The target is the YfcL protein from Moritella, or possibly one domain of it: MSKATYQSKLMEKLDGFVEQGTSDQLFAAEYLHSHVIFATAKCENIGKIYPHDIKFQVVHSLRDALVANELTPRKQELVLSMWDAINNH

The starting binder is a nanobody (VHH): ELQLVESGGGLVQAGGSLTVSCAASGRTFRTRYMGWSRQAPGKERELVAGINRLDFTLYADTVKGRFTISRDNAKNTLYLQMNSLKPEDTAMYYCAAVVQLSRGVYETYWGQGTQVTVSG

Computed backbone of the complex, before any changes:
């Protein structure tokens, strides 16, 4: 699977939650949108073009946000659960 | 059509501060993410900072703690406050907006850039 196809599949799933989700799902989807966009741009800048590169960068940036206490524990769980769901089909 | 115009660049001494701005006009709805990238001569464009509709921010490691991205939705303006500037921050700074065209389909719009030069 190419980088463009992987990113597009993730974004499509997240847009579904934005369009037809609860307020919690909207929050988690918007939060993950940012991380996916940022991770993809970062991977492009360093010539890493495979899905596992993008995945690694998203996980890295999410862990940084957790360490910085950016989210409450409840919101962290929502975000991480949604991340797992959109990656695992 | 979405148009992005950067301003506020200039010459500043190392250790100094500078704010660059990006005015957005035209079709600004459905913008999901805005950000700043920079490009120094002979280097590839580097993503610097980004902000989403909920004001969540992300930064490149090279600028964390020194740069702050923000926006004023009433003015459709994006800002980058740059503190503790270093000569290696010298670059053309470009504003970018990521617009949702349809479910899962996104397009990136770029401004013309504003030059930041850090001497010293």
């Amino acid at each position: 699977m190419s980088k463009a196809t992987y990113q597009s599949k993730l974004m499509e799933k997240l847009d579904g939650f934005v369009e037809q989700g609860t307020s919690d799902q909207l929050f988690a989807a918007e939060y993950l949108h940012s991380h996916v966009i940022f991770a993809t741009a970062k991977c492009e800048n360093i010539g890493k073009i495979y899905p596992h590169d993008i995945k690694f960068q998203v996980v890295h940036s999410l862990r940084d946000a957790l360490v910085a206490n950016e989210l409450t524990p409840r919101k962290q769980e929502l975000v991480l659960s949604m991340w797992d769901a959109i990656n695992n089909h | 059509e979405l148009q992005l115009v950067e301003s506020g660049g200039g010459l500043v001494q190392a250790g100094g501060s500078l704010t660059v701005s990006c005015a957005a006009s035209g079709r600004t709805f459905r913008t999901r993410y805005m950000g700043w990238s920079r490009q120094a001569p002979g280097k590839e464009r580097e993503l610097v900072a980004g902000i989403n509709r909920l004001d969540f921010t992300l930064y490149a490691d090279t600028v964390k703690g020194r740069f702050t991205i923000s926006r004023d939705n009433a003015k459709n303006t994006l800002y980058l406050q740059m503190n503790s500037l270093k000569p290696e921050d010298t670059a053309m700074y470009y504003c970018a907006a990521v617009v949702q065209l349809s479910r899962g389909v996104y397009e990136t719009y770029w401004g013309q850039g504003t030059q930041v030069t850090v001497s010293g």

The site is mostly helical. Target residues E12, D15, E19 and E30 form an acidic region that meets arginines from all three binder CDRs, while target F27, Y31, I37 and F38 offer hydrophobic surface. Numbering runs sequentially along each chain, with no antibody scheme. All structures and binding effects here come from computation, not experiment. Each variant is compared with the parent sequence, meaning the best design so far.

## Variant 1: position 103

Swapping R to G at position 103, in CDR3, is predicted to be harmful. The arginine lies against target E12 and D15, hydrogen bonds to the E12 backbone and forms a salt bridge with E19. Glycine only grazes D15. Binder G104 also loses its backbone hydrogen bond to D15, and binder Y106 its packing there, suggesting that a side chain at 103 helps seat the loop.

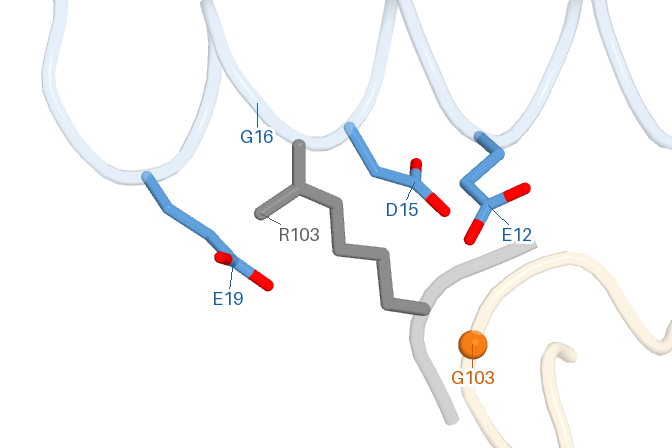
R to G at position 103, with the old side chain in gray, the new residue in orange and target E12, D15 and E19 in blue. Each close-up shows one of several predicted models, with close polar atoms joined by dashes; some don't hold up in repeat predictions, and the text doesn't count them.

## Variant 2: position 54

L to H at position 54, in CDR2, is predicted to be harmless but brings no gain, so the parent sequence stays. Histidine keeps leucine's contact with target E30 and gives up F27, while binder R32 stops touching target H33. Neither lost contact seems essential.

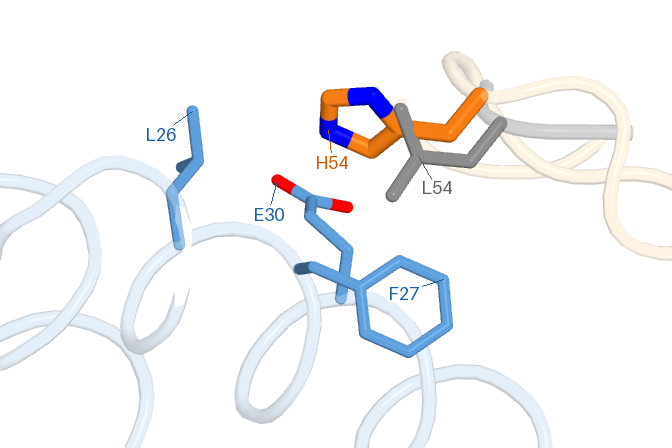
L to H at position 54, beside target L26, F27 and E30.

## Variant 3: position 33

In CDR1, Y to A at position 33 is predicted to be neutral and is not kept. Tyrosine rests against target S34 and I37, alanine against I37 and F38. Binder N52 and L58 lose contacts around target S34, while binder R45 gains packing with target N45. The large ring appears dispensable.

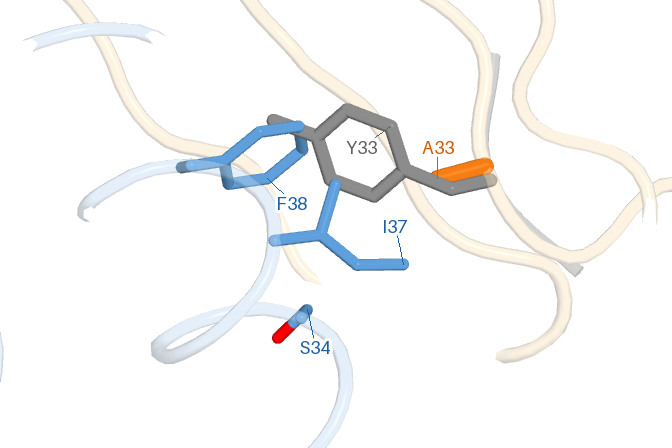
Y to A at position 33, near target S34, I37 and F38.

## Variant 4: positions 32 and 54

R to M at position 32 (CDR1) and L to G at position 54 (CDR2) are together predicted to destabilize the complex. Methionine still touches target H33 but cannot make arginine's salt bridges to D15 and E30. Glycine loses leucine's packing with target F27 and E30, and binder F56 shifts from target F27 to E70. Lost charge pairing, lost packing or both could be responsible.

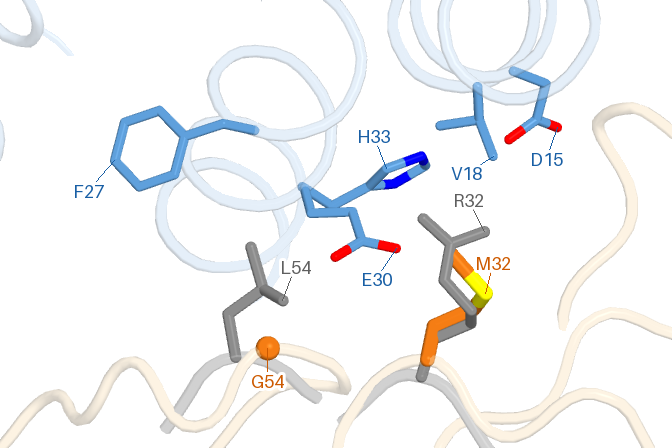
R to M at position 32 and L to G at position 54, with target D15, F27, E30 and H33.

## Variant 5: position 102

S to A at position 102, in CDR3, is predicted to make little difference. Either residue only brushes target D15, so the hydroxyl probably does little at the interface. Serine stays.

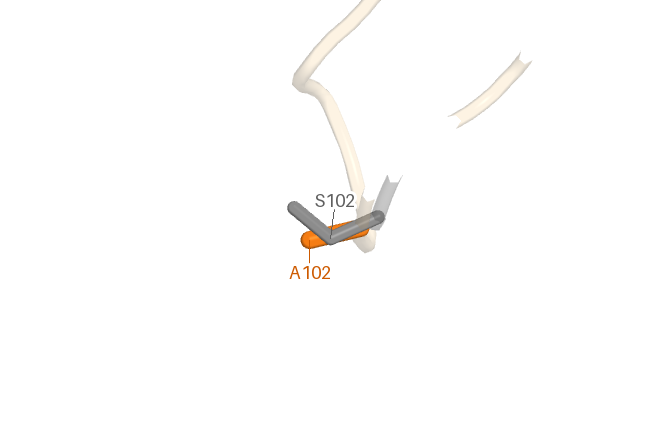
S to A at position 102, with no target residue near enough to draw.

## Variant 6: positions 56 and 103

Combining F to D at position 56 (CDR2) with R to K at position 103 (CDR3) is predicted to be helpful, and both swaps enter the parent sequence. Aspartate keeps the contact with target Y31 but loses F27. Lysine still lies along the acidic target residues E12 and D15, without arginine's backbone hydrogen bond or E19 salt bridge. These contacts don't explain the gain, and neither swap can be credited alone.

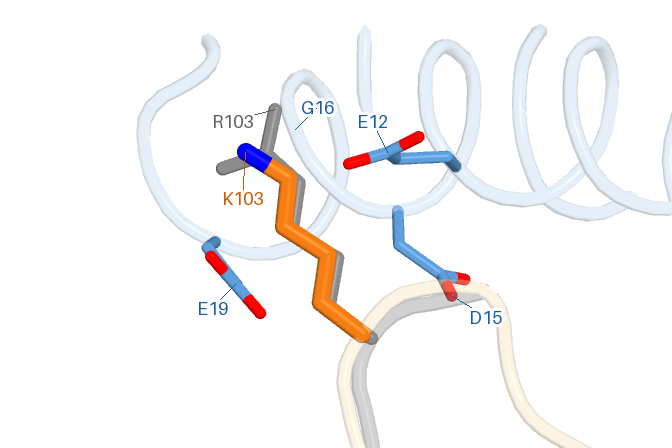
R to K at position 103, alongside target E12, D15 and E19.

## Variant 7: position 52

N to Y at position 52, in CDR2, is predicted to be very harmful. The asparagine hydrogen bonds to the backbone of target E30, whereas the tyrosine variant cannot be placed reliably on the target. A bulky ring probably does not fit so close to the helix.

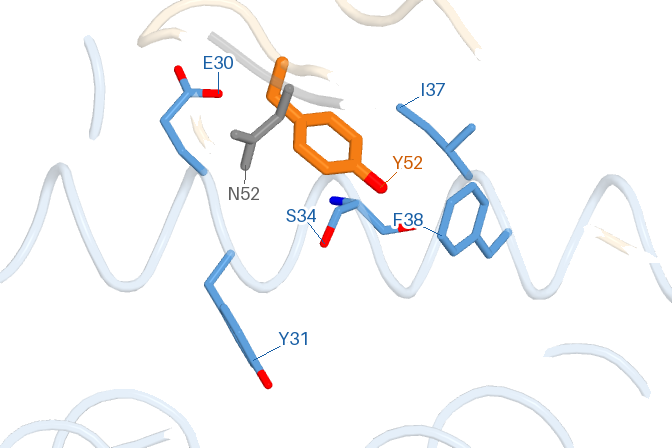
N to Y at position 52, with target E30, Y31 and S34.

## Variant 8: positions 32 and 104

This variant pairs R to H at position 32 (CDR1) with G to K at position 104 (CDR3), and is predicted to destabilize the complex severely. In the parent sequence, both positions engage target D15, the arginine by a salt bridge and the glycine through its backbone. The variant has no trustworthy bound arrangement, so lost charge at 32 and crowding at 104 are only possibilities.

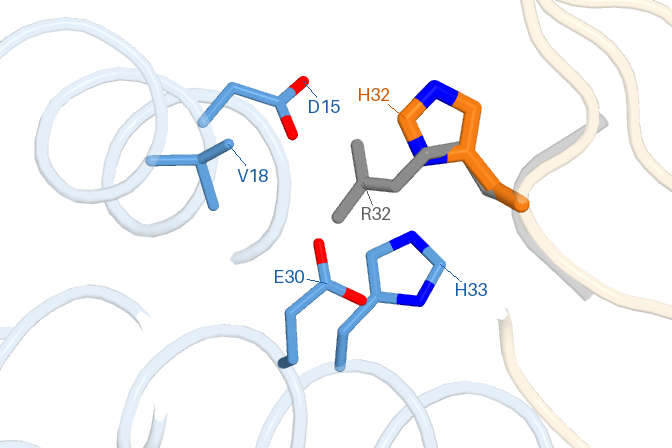
R to H at position 32, overlaid on the parent sequence's pose, with target D15, E30 and H33.

## Variant 9: position 32

On its own, R to Y at position 32 is predicted to be strongly harmful. Arginine bridges target D15 and E30 while leaning on H33, and with tyrosine the binding geometry becomes uncertain. A rigid, neutral ring presumably cannot replace a long, positive side chain between two carboxylates.

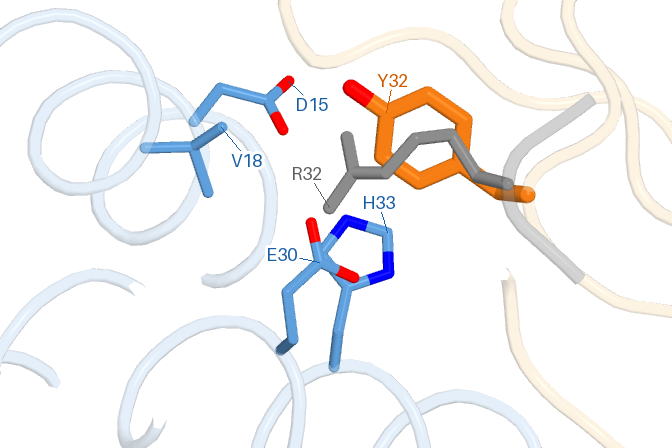
R to Y at position 32, among target D15, V18, E30 and H33.

## Variant 10: position 106

Y to V at position 106, in CDR3, is predicted to destabilize the complex greatly. Tyrosine fits against target M11, D15 and H33 and hydrogen bonds to the last two. Valine makes no lasting contact, probably because it is too short to reach them.

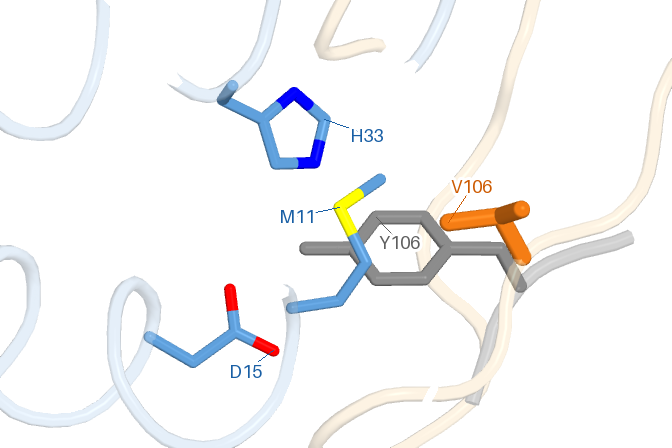
Y to V at position 106, with target M11, D15 and H33.

## Variant 11: position 58

In CDR2, L to Q at position 58 is predicted to stabilize the complex, and it is carried forward. Leucine touches target S34, H35 and F38. Glutamine lets go of H35, keeps the other two and adds a hydrogen bond to S34. Its amide may suit this partly polar spot better than a pure hydrocarbon does.

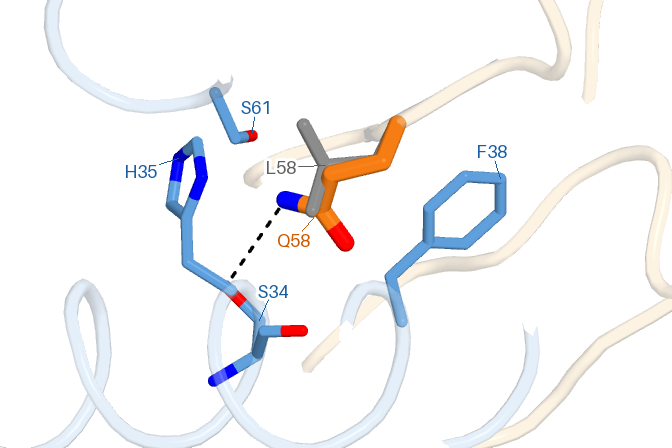
L to Q at position 58, next to target S34, H35 and F38.

## Variant 12: positions 50 and 100

G to V at position 50 (CDR2) plus Q to K at position 100 (CDR3) is predicted to be highly harmful. The glycine just skims target F38, and the glutamine hydrogen bonds to target D15. No dependable binding mode emerges for the variant. Valine may lack room, or lysine may fit poorly despite its complementary charge, but the two effects can't be separated.

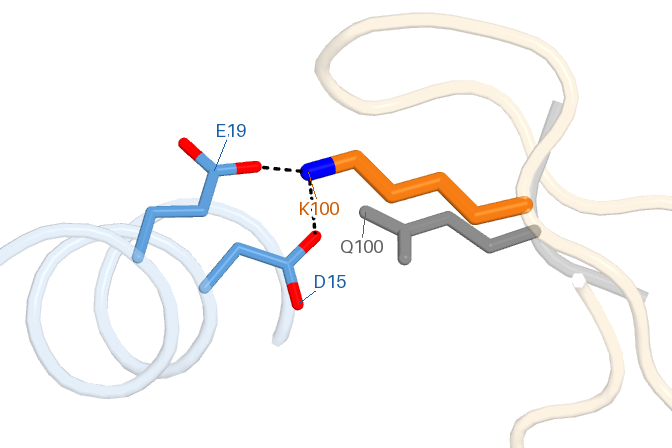
Q to K at position 100, near target D15 and E19.

## Variant 13: position 106

Swapping Y to F at position 106 is predicted to be harmful. The ring still meets target M11 and H33, but both hydrogen bonds and the packing with D15 disappear. Only the hydroxyl has been removed, which points to its polar contacts as part of tyrosine's value.

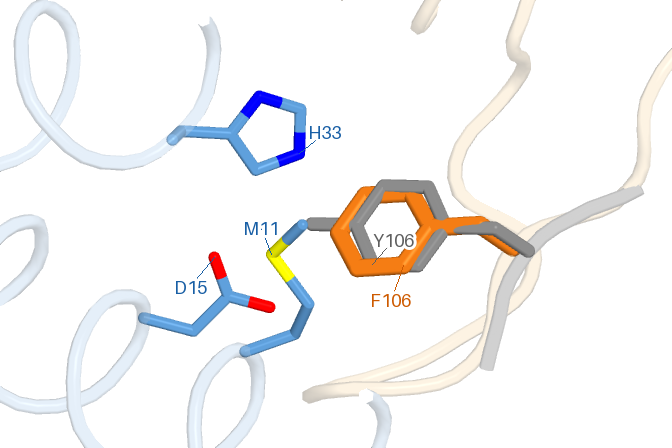
Y to F at position 106, beside target M11, D15 and H33.

## Variant 14: position 103

K to H at position 103 is predicted to be harmless, with no advantage, so lysine stays. Histidine preserves the packing with target E12 and D15 and adds hydrogen bonds to E19 and the E12 backbone. Arginine, lysine and histidine all supply packing that glycine lacks, which may matter more than any particular polar bond.

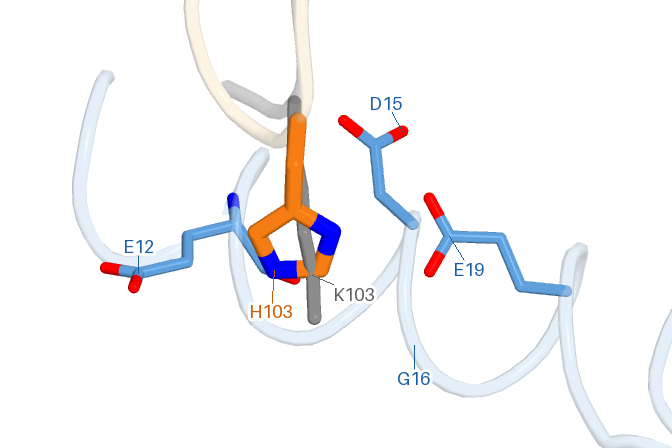
K to H at position 103, with target E12, D15 and E19.

## Variant 15: position 106

Y to L at position 106 is predicted to destabilize the complex. Leucine keeps target M11 and picks up I37, but loses D15 and H33. Like phenylalanine, it retains some hydrophobic contact, which may be why both cost less than valine does.

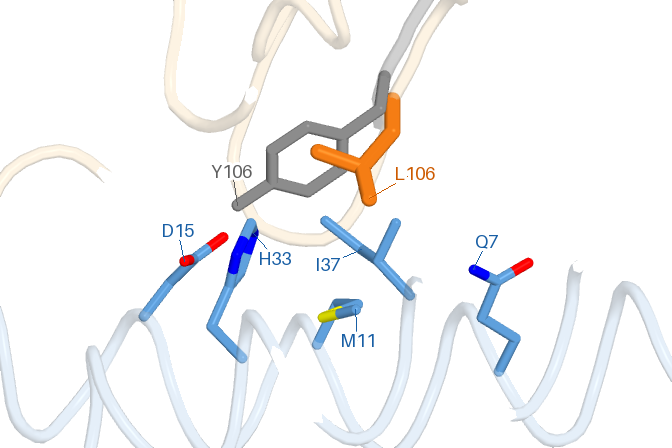
Y to L at position 106, with target M11, D15, H33 and I37.

## Variant 16: position 56

D to Y at position 56 is predicted to be helpful and joins the parent sequence. Aspartate touches only target Y31, while tyrosine spreads across Y31, S34, H35 and the loop residue E70, hydrogen bonding to H35 and E70. The hydrogen bond to target S34 also passes from binder Q58 to N52. The ring's broader coverage is a plausible source of the gain.

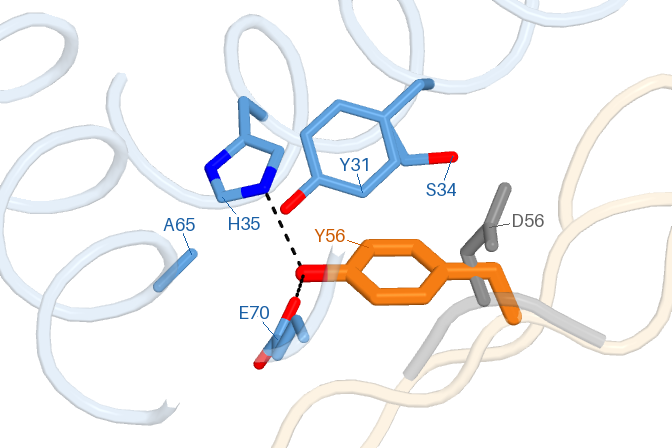
D to Y at position 56, among target Y31, S34, H35 and E70.

## Variant 17: positions 33 and 56

Y to F at position 33 and Y to F at position 56 are jointly predicted to be neutral, so both tyrosines stay. Binder F33 keeps target S34 and I37. Binder F56 loses its hydrogen bonds and trades target S34 and H35 for F27 and L71, while binder N52 loses its bond to the target E30 backbone. New hydrophobic packing may offset the missing polar contacts.

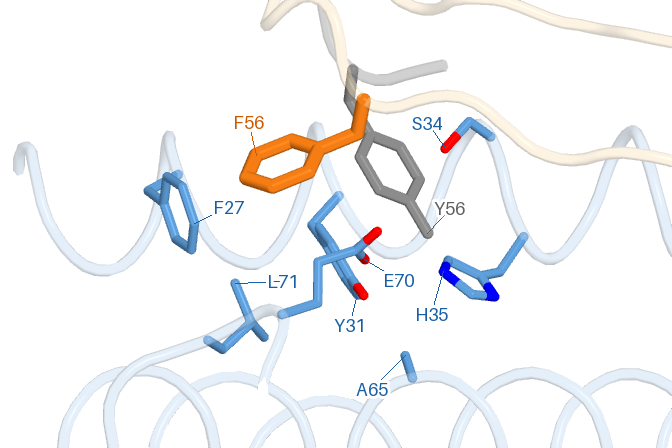
Y to F at position 56, with target F27, Y31, H35, E70 and L71.

## Variant 18: positions 32 and 53

Together, R to H at position 32 (CDR1) and R to H at position 53 (CDR2) are predicted to destabilize the complex sharply. Binder H32 holds no consistent contact, and H53 touches target E30 without a salt bridge. Histidine is shorter and mostly uncharged, so losing the arginines' pairing with target D15 and E30 is the likely cause, though each swap's share is unknown.

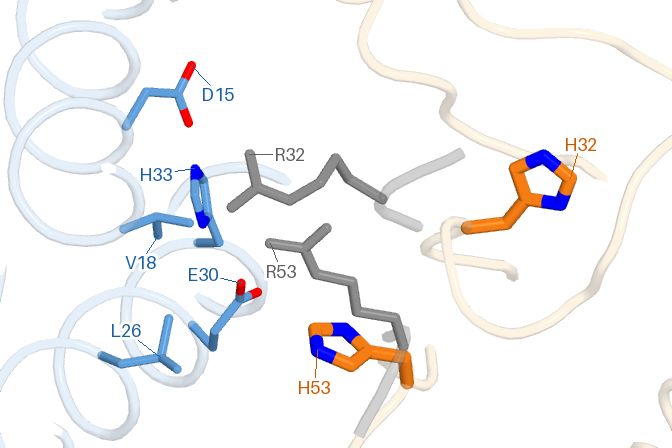
R to H at positions 32 and 53, with target D15, E30 and H33.

## The final design and what the target favors

The best design overall is variant 16: ELQLVESGGGLVQAGGSLTVSCAASGRTFRTRYMGWSRQAPGKERELVAGINRLDYTQYADTVKGRFTISRDNAKNTLYLQMNSLKPEDTAMYYCAAVVQLSKGVYETYWGQGTQVTVSG

It carries F to Y at position 56, L to Q at position 58 and R to K at position 103. Its interface is modelled with confidence, and the complex is predicted to be far more stable than the starting one.

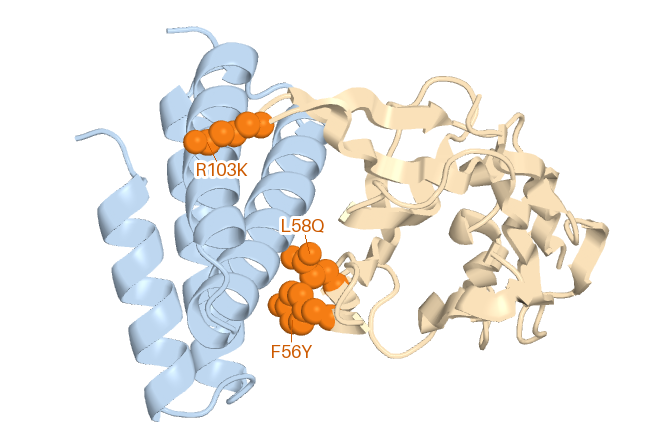
The whole final complex, with the target in pale blue, the binder in pale orange and the side chains changed from the start as orange spheres.

The predictions favor a binder that meets target D15 and E30 with long, positive side chains and hydrogen bonds. The clearest cases are binder R32, which bridges both acids, and Y106, whose ring and hydroxyl both appear to count. Binder R53, Q100 and G104 belong to the same network, though they are changed only alongside other positions. Position 52 does better with compact asparagine than with tyrosine, and position 103 needs enough side chain to reach target E12.

Around target Y31, S34, H35 and F38, the predictions favor an aromatic ring at binder position 56 and glutamine at 58. Positions 33, 54 and 102 tolerate the single swaps tried. The changes to avoid are removing the charge at 32, adding a bulky ring at 52, cutting 103 back to glycine and making 106 purely hydrophobic.